# Fitting a minibinder to bacterial thioredoxin

The surface around the active-site cysteines of bacterial thioredoxin posed a problem of shallow recognition. Built largely from loops, it offered exposed nonpolar side chains interspersed with polar backbone groups. A partner had to cover the former while compensating the latter for the water they lost.

Target sequence: MGANTVAVTDATFKDQVLESNGPVLVDFWATWCGPCRMIAPVLEEIARDHSDKLTVAKVDVDENPGVARDYKIMSIPTMMLFENGKPTKTIVGVKGKAALMRDLDSVLGTNA

Starting minibinder, 75 residues: QSLEEMLDGDPMVFAEALREIGRRKYGDAWLLMNEGGSYEIQFPDRPELSRHFDTLEEAREFAKRLLREVEREEQ

Backbone model:
């Protein structure tokens, strides 16, 4: 797990994501998922650069089948933006940093 | 809605059917969506069977063959 992202589990998801004080981008991933590894450094950069506006959390779907099932994660990588305890955006597949930043502009204000 | 009909659905419906087919045959399966629009089907319990596809249509064709194998085995 990177220095700027937070590992979240079935047991901690409510406290760390649903009850978070700010928006949380949840990355659903697995260790055997090559494209998940391609996006990981991009997520670390976003988490580092925008820590005052956004938390980036990572859920391993092999270790946390409960959360993956509850949110109907059928494909990985999938990133899901939570605001005020509710999913507000789902981003499926690998994207570059610029595209992710555009998807996240509602919480980052970088394109307001 | 049958699994075969779901395999012709949009990518997320396809992925749902694939998860069920893979569970029945190999224990698990996941659709991976790569940068550039290519796909992988990964079988975490049988990684040697995992495959790369240049298009979604190729992935659908593979999944349909897999479904036929599952149905034959359940007979």
């Amino acid at each position: 797990m990177g220095a700027n992202t937070v590992a979240v589990t079935d047991a901690t998801f409510k406290d760390q994501v649903l009850e978070s004080n700010g928006p949380v981008l949840v990355d659903f991933w697995a260790t055997w998922c090559g494209p998940c590894r391609m996006i990981a450094p991009v997520l670390e950069e976003i988490a580092r650069d925008h820590s005052d506006k956004l938390t980036v959390a990572k859920v391993d779907v092999d270790e946390n089948p409960g959360v993956a099932r509850d949110y109907k994660i059928m494909s990985i990588p999938t990133m899901m933006l939570f605001e005020n305890g509710k999913p507000t955006k789902t981003i499926v597949g690998v994207k570059g940093k610029a595209a992710l930043m555009r998807d996240l502009d509602s919480v980052l204000g970088t394109n307001a | 809605q049958s699994l075969e009909e779901m395999l012709d659905g949009d990518p997320m419906v396809f992925a749902e059917a694939l998860r069920e087919i893979g569970r029945r045959k190999y224990g698990d399966a996941w659709l991976l969506m790569n940068e550039g629009g290519s796909y992988e089907i990964q079988f975490p319990d049988r990684p040697e069977l995992s495959r790369h596809f240049d298009t979604l249509e190729e992935a659908r064709e593979f999944a349909k063959r897999l479904l036929r194998e599952v149905e034959r085995e359940e007979q």

The binder's first strand lay along target Ser75 and Ile76, while its second helix covered target Met74. Each round was compared with the best design so far, called the current lead. All structures and effects on binding described here were computed, not measured.

## Round 1: Trp30Met

Binder Trp30, in the first strand, nestled among target Trp32, Val61, Ile73, Met74, Ser75 and Ile76. Its replacement by methionine was predicted to weaken binding and was dropped. No reliable binding geometry emerged, but a slender chain probably could not fill the space of an indole ring.

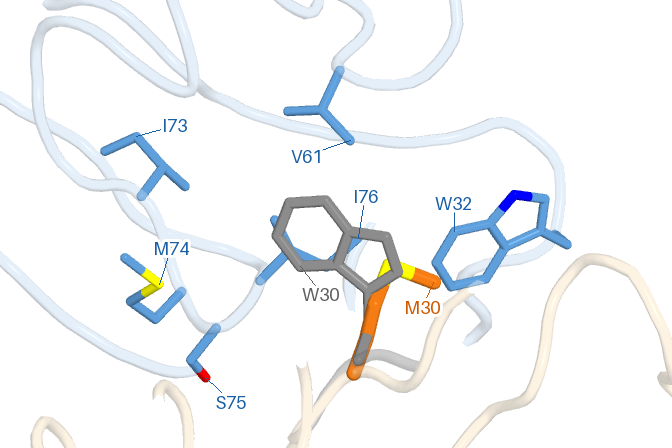
Trp30Met overlaid on the earlier pose, with the old side chain gray, the new one orange, and target Trp32, Val61 and Ile73 to Ile76 blue. Each close-up shows one of several predicted models, with close polar atoms joined by dashes; the text follows the consensus of the predictions, so the two can differ.

## Round 2: Met12Trp, Glu16Ile and Gln42Tyr

Binder Met12 and Glu16, in the second helix, touched target Val92 and Met74, respectively, while Gln42, in the second strand, met target Trp32. With all three replaced, predicted affinity fell, and the set was discarded. The variant could not be placed with confidence, and no single replacement could be blamed.

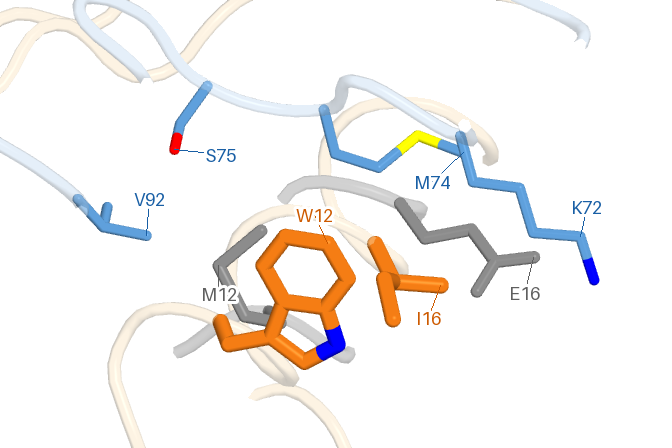
Met12Trp and Glu16Ile with target Lys72, Met74, Ser75 and Val92.

## Round 3: Pro44Lys

Pro44, in a binder loop, rested against target Trp32. The lysine variant was expected to be a weaker binder and was set aside. Its position on the target was uncertain, leaving the cause unresolved.

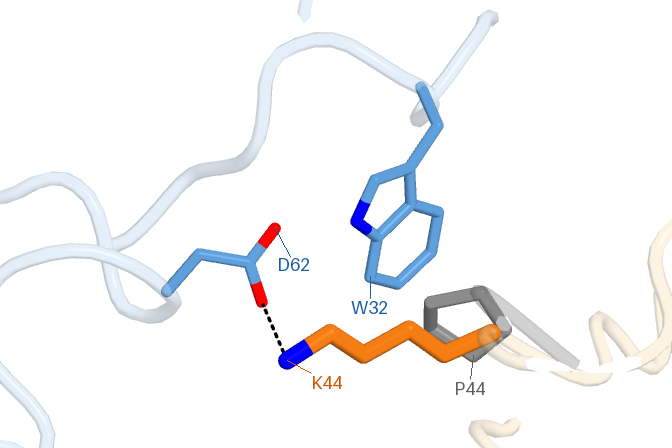
Pro44Lys with target Trp32 and Asp62.

## Round 4: Met12Tyr, Met33Pro and Pro44Phe

Binder Met12 and the first strand's Met33 both touched target Val92, and binder Pro44 touched target Trp32. Together, the replacements were predicted to be strongly deleterious and were rejected. No dependable complex was obtained. Proline, lacking an amide hydrogen, may have disrupted strand pairing, although its effect was not isolated.

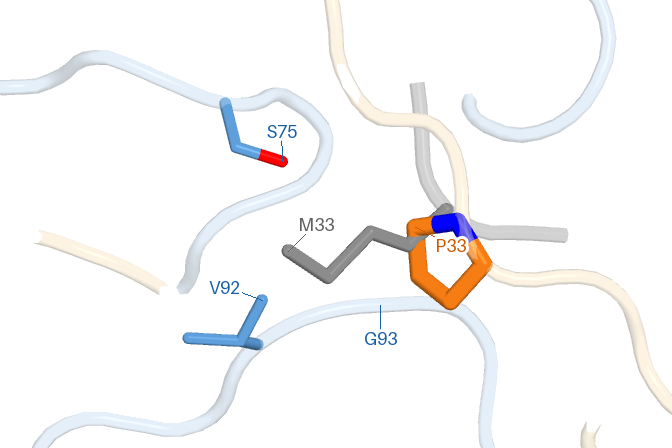
Met33Pro with target Ser75, Val92 and Gly93.

## Round 5: Pro44Asn

Asparagine replaced binder Pro44 beside target Trp32. Predicted affinity fell sharply, so the starting design remained the current lead. The modelled arrangement was unreliable, but the loop may have lost proline's rigidity and ring contact without compensation.

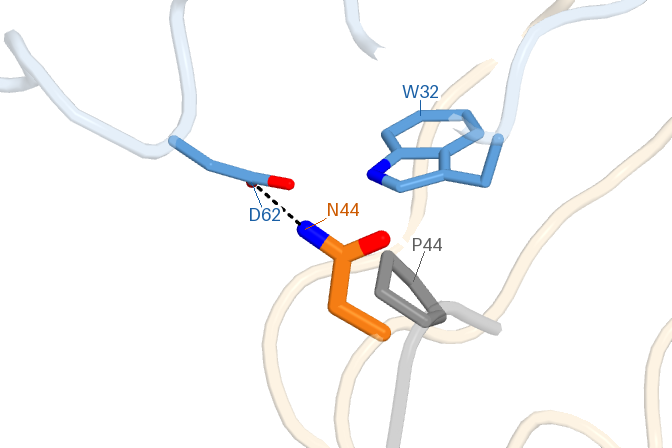
Pro44Asn with target Trp32 and Asp62.

## Round 6: Met33Val

Binder Met33, which reached target Val92, was shortened to valine. This was predicted to strengthen binding, and the variant became the current lead. Val33 lay against target Gly93 and formed a main-chain hydrogen bond with target Ile76. Beta-branched residues favor extended conformations, so valine plausibly helped align the strand for pairing.

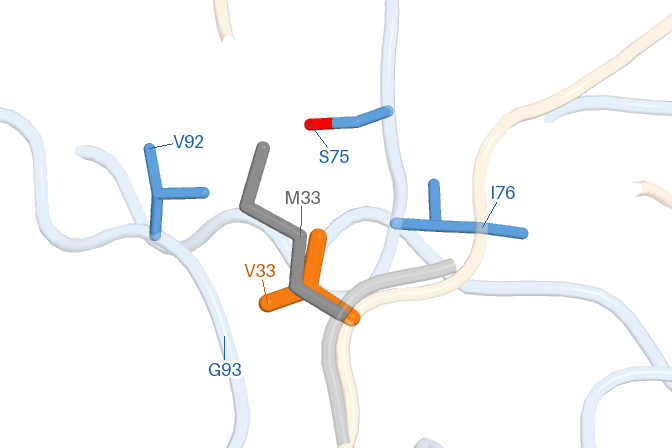
Met33Val with target Ser75, Ile76, Val92 and Gly93.

## Round 7: Arg19Ala

In the current lead, Arg19 of the second helix touched target Met74 and hydrogen-bonded to the backbone of target Ile73. Truncation to alanine was predicted to be neutral and was not adopted. Ala19 made no persistent contact, and the binder sat differently on the target. The altered placement may have offset the lost interactions.

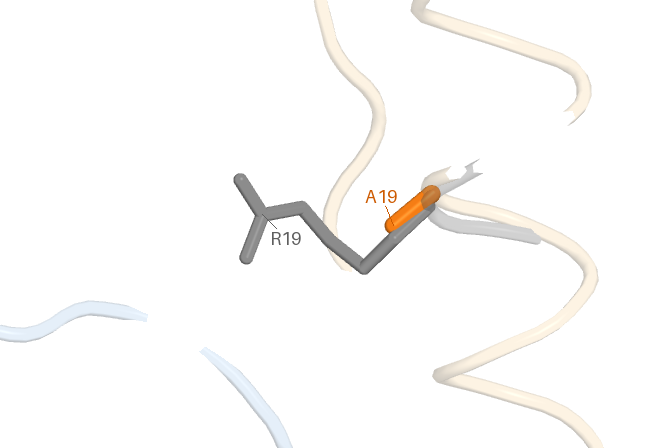
Arg19Ala, with the earlier binder overlaid on the new pose and no target residue close enough to draw.

## Round 8: Leu32Val

Leu32, in the binder's first strand, covered target Trp32, Cys33, Pro35 and Ile76. Valine left predicted affinity about unchanged, and leucine stayed. The shorter side chain still reached target Trp32 and Pro35, suggesting that the other contacts were dispensable or that valine's strand preference made up for them.

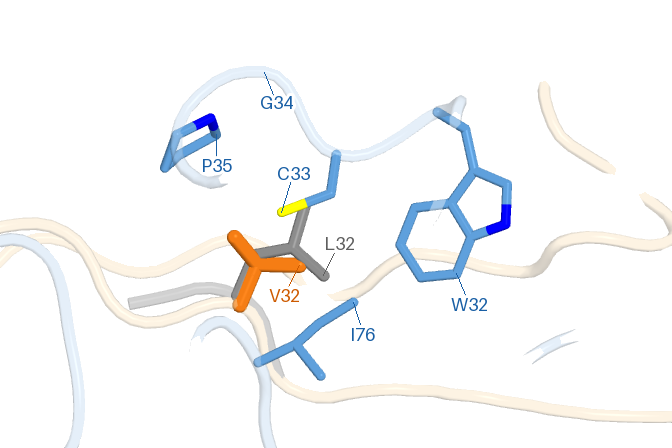
Leu32Val with target Trp32, Cys33, Gly34, Pro35 and Ile76.

## Round 9: Leu31His

Binder Leu31, in the same strand, touched target Ser75 and shared a backbone hydrogen bond with target Ile76. Histidine was predicted to weaken binding greatly and was rejected. No trustworthy placement was found. A polar ring may have packed poorly where the two backbones met.

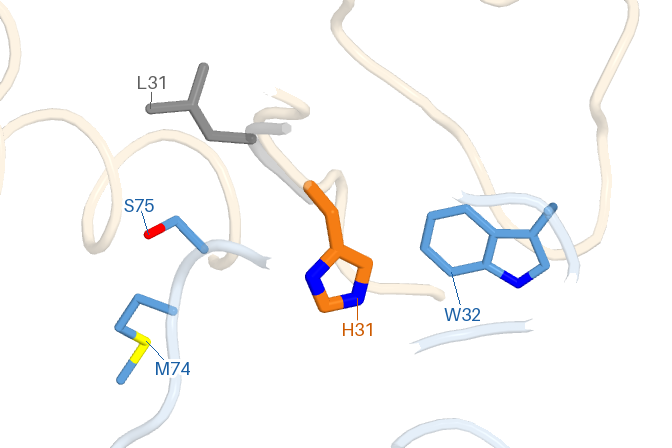
Leu31His overlaid on the earlier pose, with target Trp32, Met74 and Ser75.

## Round 10: Gln42His

Binder Gln42 leaned on target Trp32 from the second strand. Histidine was predicted to be beneficial and joined Val33 in the current lead. His42 touched the same indole, which its flat ring may have matched better than a flexible amide did. Elsewhere, binder Val33 gained contact with target Val92, and binder Asp28 no longer lay near target Asp62, possibly easing charge repulsion.

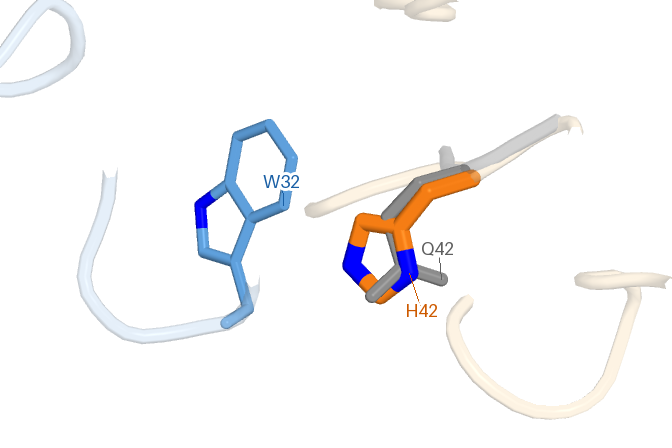
Gln42His with target Trp32.

## Round 11: Met12Val

Met12, in the binder's second helix, had no lasting target contact in the current lead. Valine was predicted to be neutral and was not kept. It likewise failed to engage the target, consistent with a peripheral position.

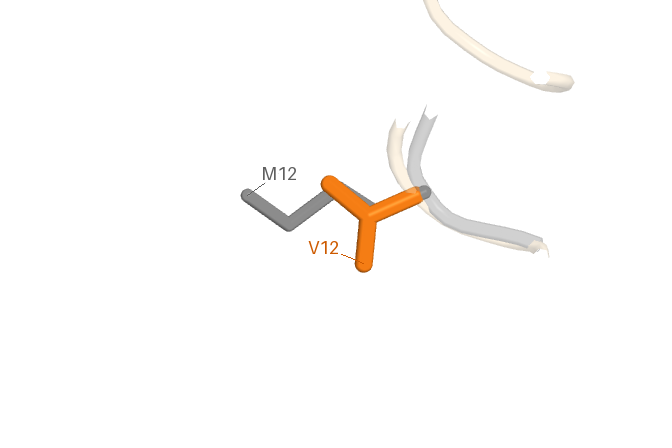
Met12Val, with no target residue close enough to draw.

## Round 12: Asn34Ile

Binder Asn34, late in the first strand, touched target Pro35. The isoleucine variant was expected to be a much weaker binder and was discarded. Ile34 still touched that proline, so the contacts did not explain the loss.

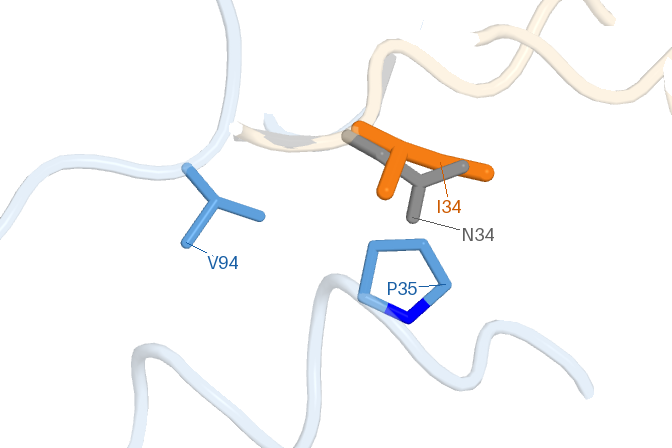
Asn34Ile with target Pro35 and Val94.

## Round 13: Leu31Pro

Proline replaced binder Leu31, which lay against target Ser75 and paired with the backbone of target Ile76. Predicted affinity fell steeply, and leucine was retained. Both interactions survived in the model and thus offered no explanation. Proline's ring may instead have strained the strand.

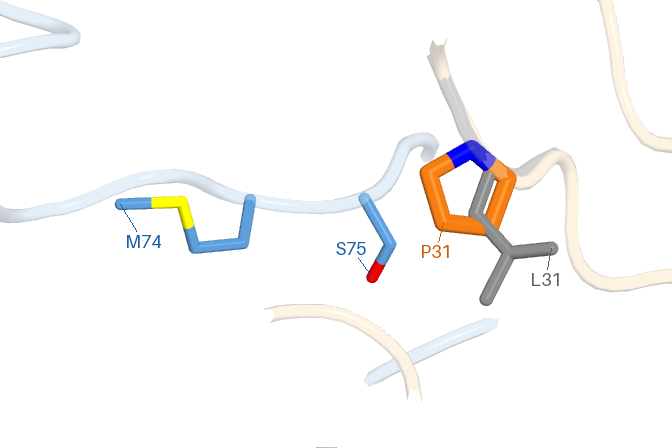
Leu31Pro with target Met74 and Ser75.

## Round 14: Trp30Leu

Binder Trp30 spanned target Trp32, Val61 and the stretch from Ile73 to Ile76. Leucine was predicted to be highly deleterious and was dropped. The complex was poorly defined, as it had been with methionine. Both replacements were nonpolar, suggesting that this patch needed the indole's breadth and shape as well as its hydrophobicity.

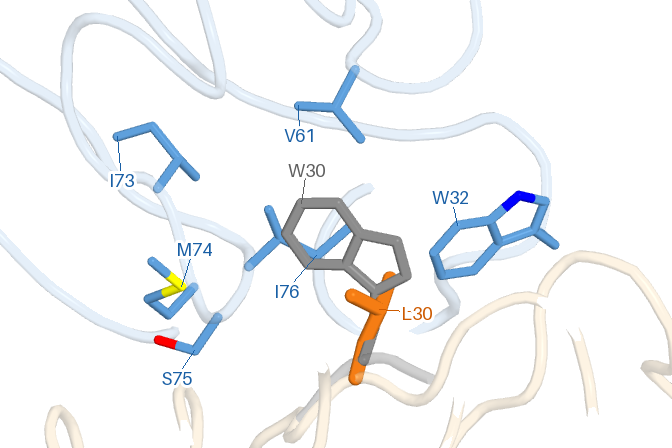
Trp30Leu overlaid on the earlier pose, with target Trp32, Val61 and Ile73 to Ile76.

## Round 15: Leu32Tyr

Tyrosine took the place of binder Leu32 over target Trp32, Cys33, Pro35 and Ile76. It was predicted to weaken binding severely and was not carried forward. No convincing geometry resulted. Since the smaller valine had been tolerated, the phenol ring was probably too bulky for the space.

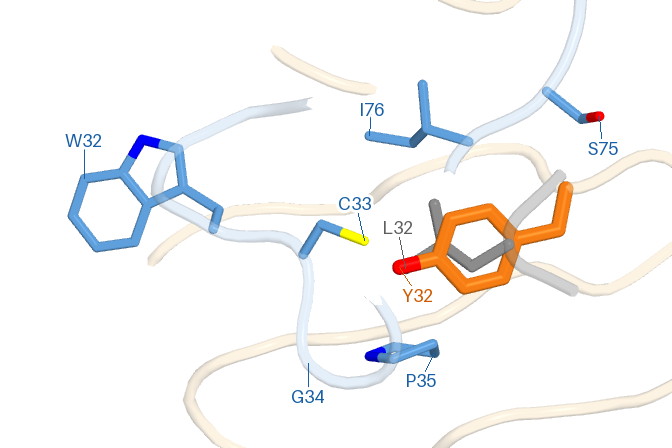
Leu32Tyr with target Trp32 to Pro35, Ser75 and Ile76.

## Round 16: Leu31Tyr

Binder Leu31, beside target Ser75 and hydrogen-bonded to target Ile76, was exchanged for tyrosine. The variant was expected to be a far weaker binder, and the current lead stood. Its contacts could not be assigned reliably. Taken with histidine and proline, the result suggested a need for both aliphatic packing and an unstrained backbone.

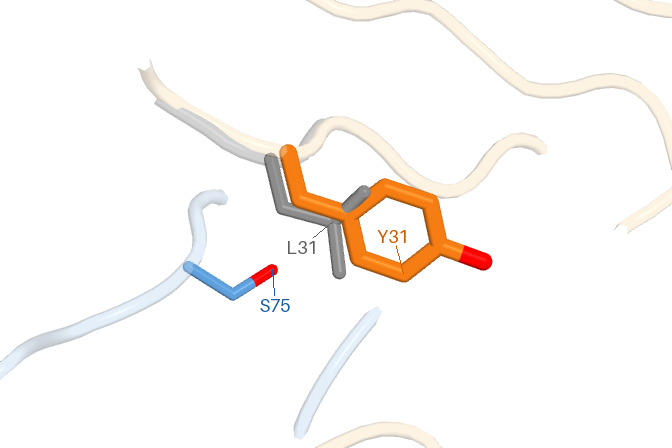
Leu31Tyr with target Ser75.

## Round 17: Pro44Lys, Ser50Asn and His52Tyr

Binder Pro44 touched target Trp32, whereas Ser50, in a binder loop, and His52, in the third strand, had no stable target contact. With all three replaced, predicted affinity rose, and the variant became the current lead.

Lys44 lay against target Asp62 and formed a salt bridge with it, while Asn50 and Tyr52 stayed out of steady contact. Binder Leu31 gained a backbone hydrogen bond with target Met74, and binder Trp30 lost contact with target Ser75. Charge pairing was a plausible contributor, yet Pro44Lys alone had been predicted to weaken the starting design. The gain could therefore have depended on the accompanying replacements or on those adopted earlier.

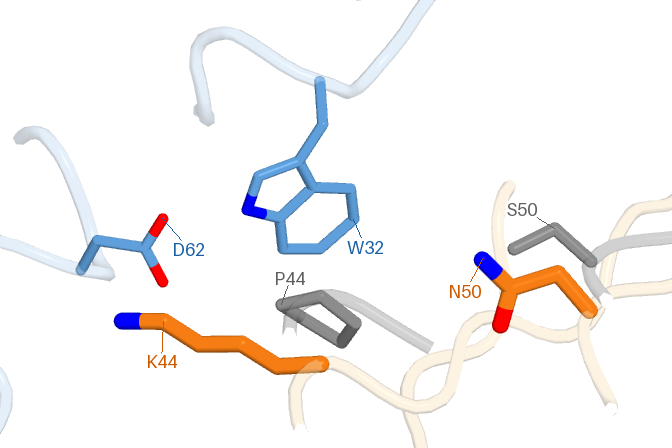
Pro44Lys and Ser50Asn with target Trp32 and Asp62.

## Round 18: Gly22Ala

Gly22, in the binder's second helix, made no sustained target contact. Alanine was predicted to be deleterious and was rejected. It made none either, but binder Leu31 lost its hydrogen bond to target Met74, and binder Trp30 regained target Ser75. The added methyl group may have nudged the first strand from within the fold.

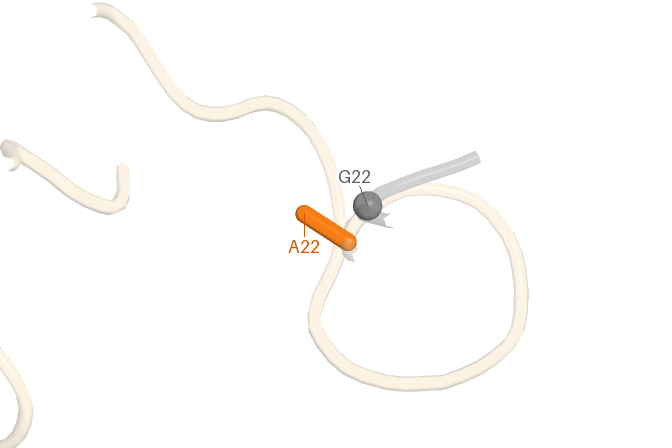
Gly22Ala, with no target residue close enough to draw.

## The final design

The best design came from round 17 and carried Met33Val, Gln42His, Pro44Lys, Ser50Asn and His52Tyr. It was expected to be a much stronger binder than the starting design, and its interface was modelled with confidence.

Final sequence: QSLEEMLDGDPMVFAEALREIGRRKYGDAWLLVNEGGSYEIHFKDRPELNRYFDTLEEAREFAKRLLREVEREEQ

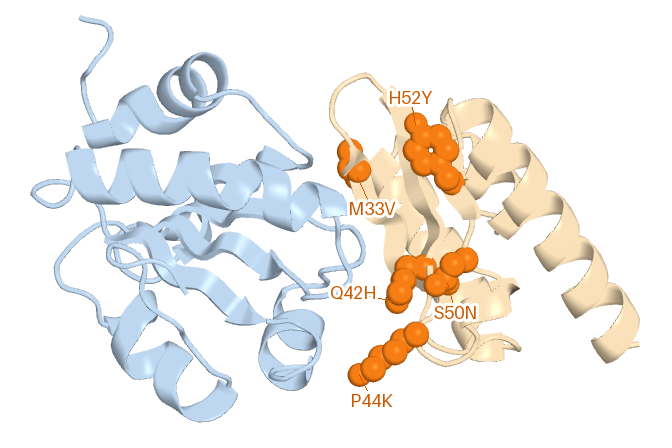
The final complex, with the target pale blue, the binder pale orange, and side chains that differ from the start as orange spheres.

## What the target wanted from a binder

The predictions favored a binder strand whose backbone, at positions 31 and 33, paired with target Met74 and Ile76. Along it they preferred a broad tryptophan at 30 for the patch around target Trp32 and Val61, leucine at 31, a modest aliphatic residue such as leucine or valine at 32, valine at 33 against target Gly93, and asparagine over isoleucine at 34.

Around that core, they favored binder His42 against target Trp32, and binder Lys44 opposite target Asp62, the latter only alongside the other adopted replacements. The second helix covered target Met74 and Val92 and tolerated smaller side chains at binder positions 12 and 19.

The changes to avoid, by the same predictions, were smaller nonpolar residues at binder position 30, rings at 31 or 32, proline in the pairing strand, alanine in place of Gly22, and removal of Pro44 without supporting changes.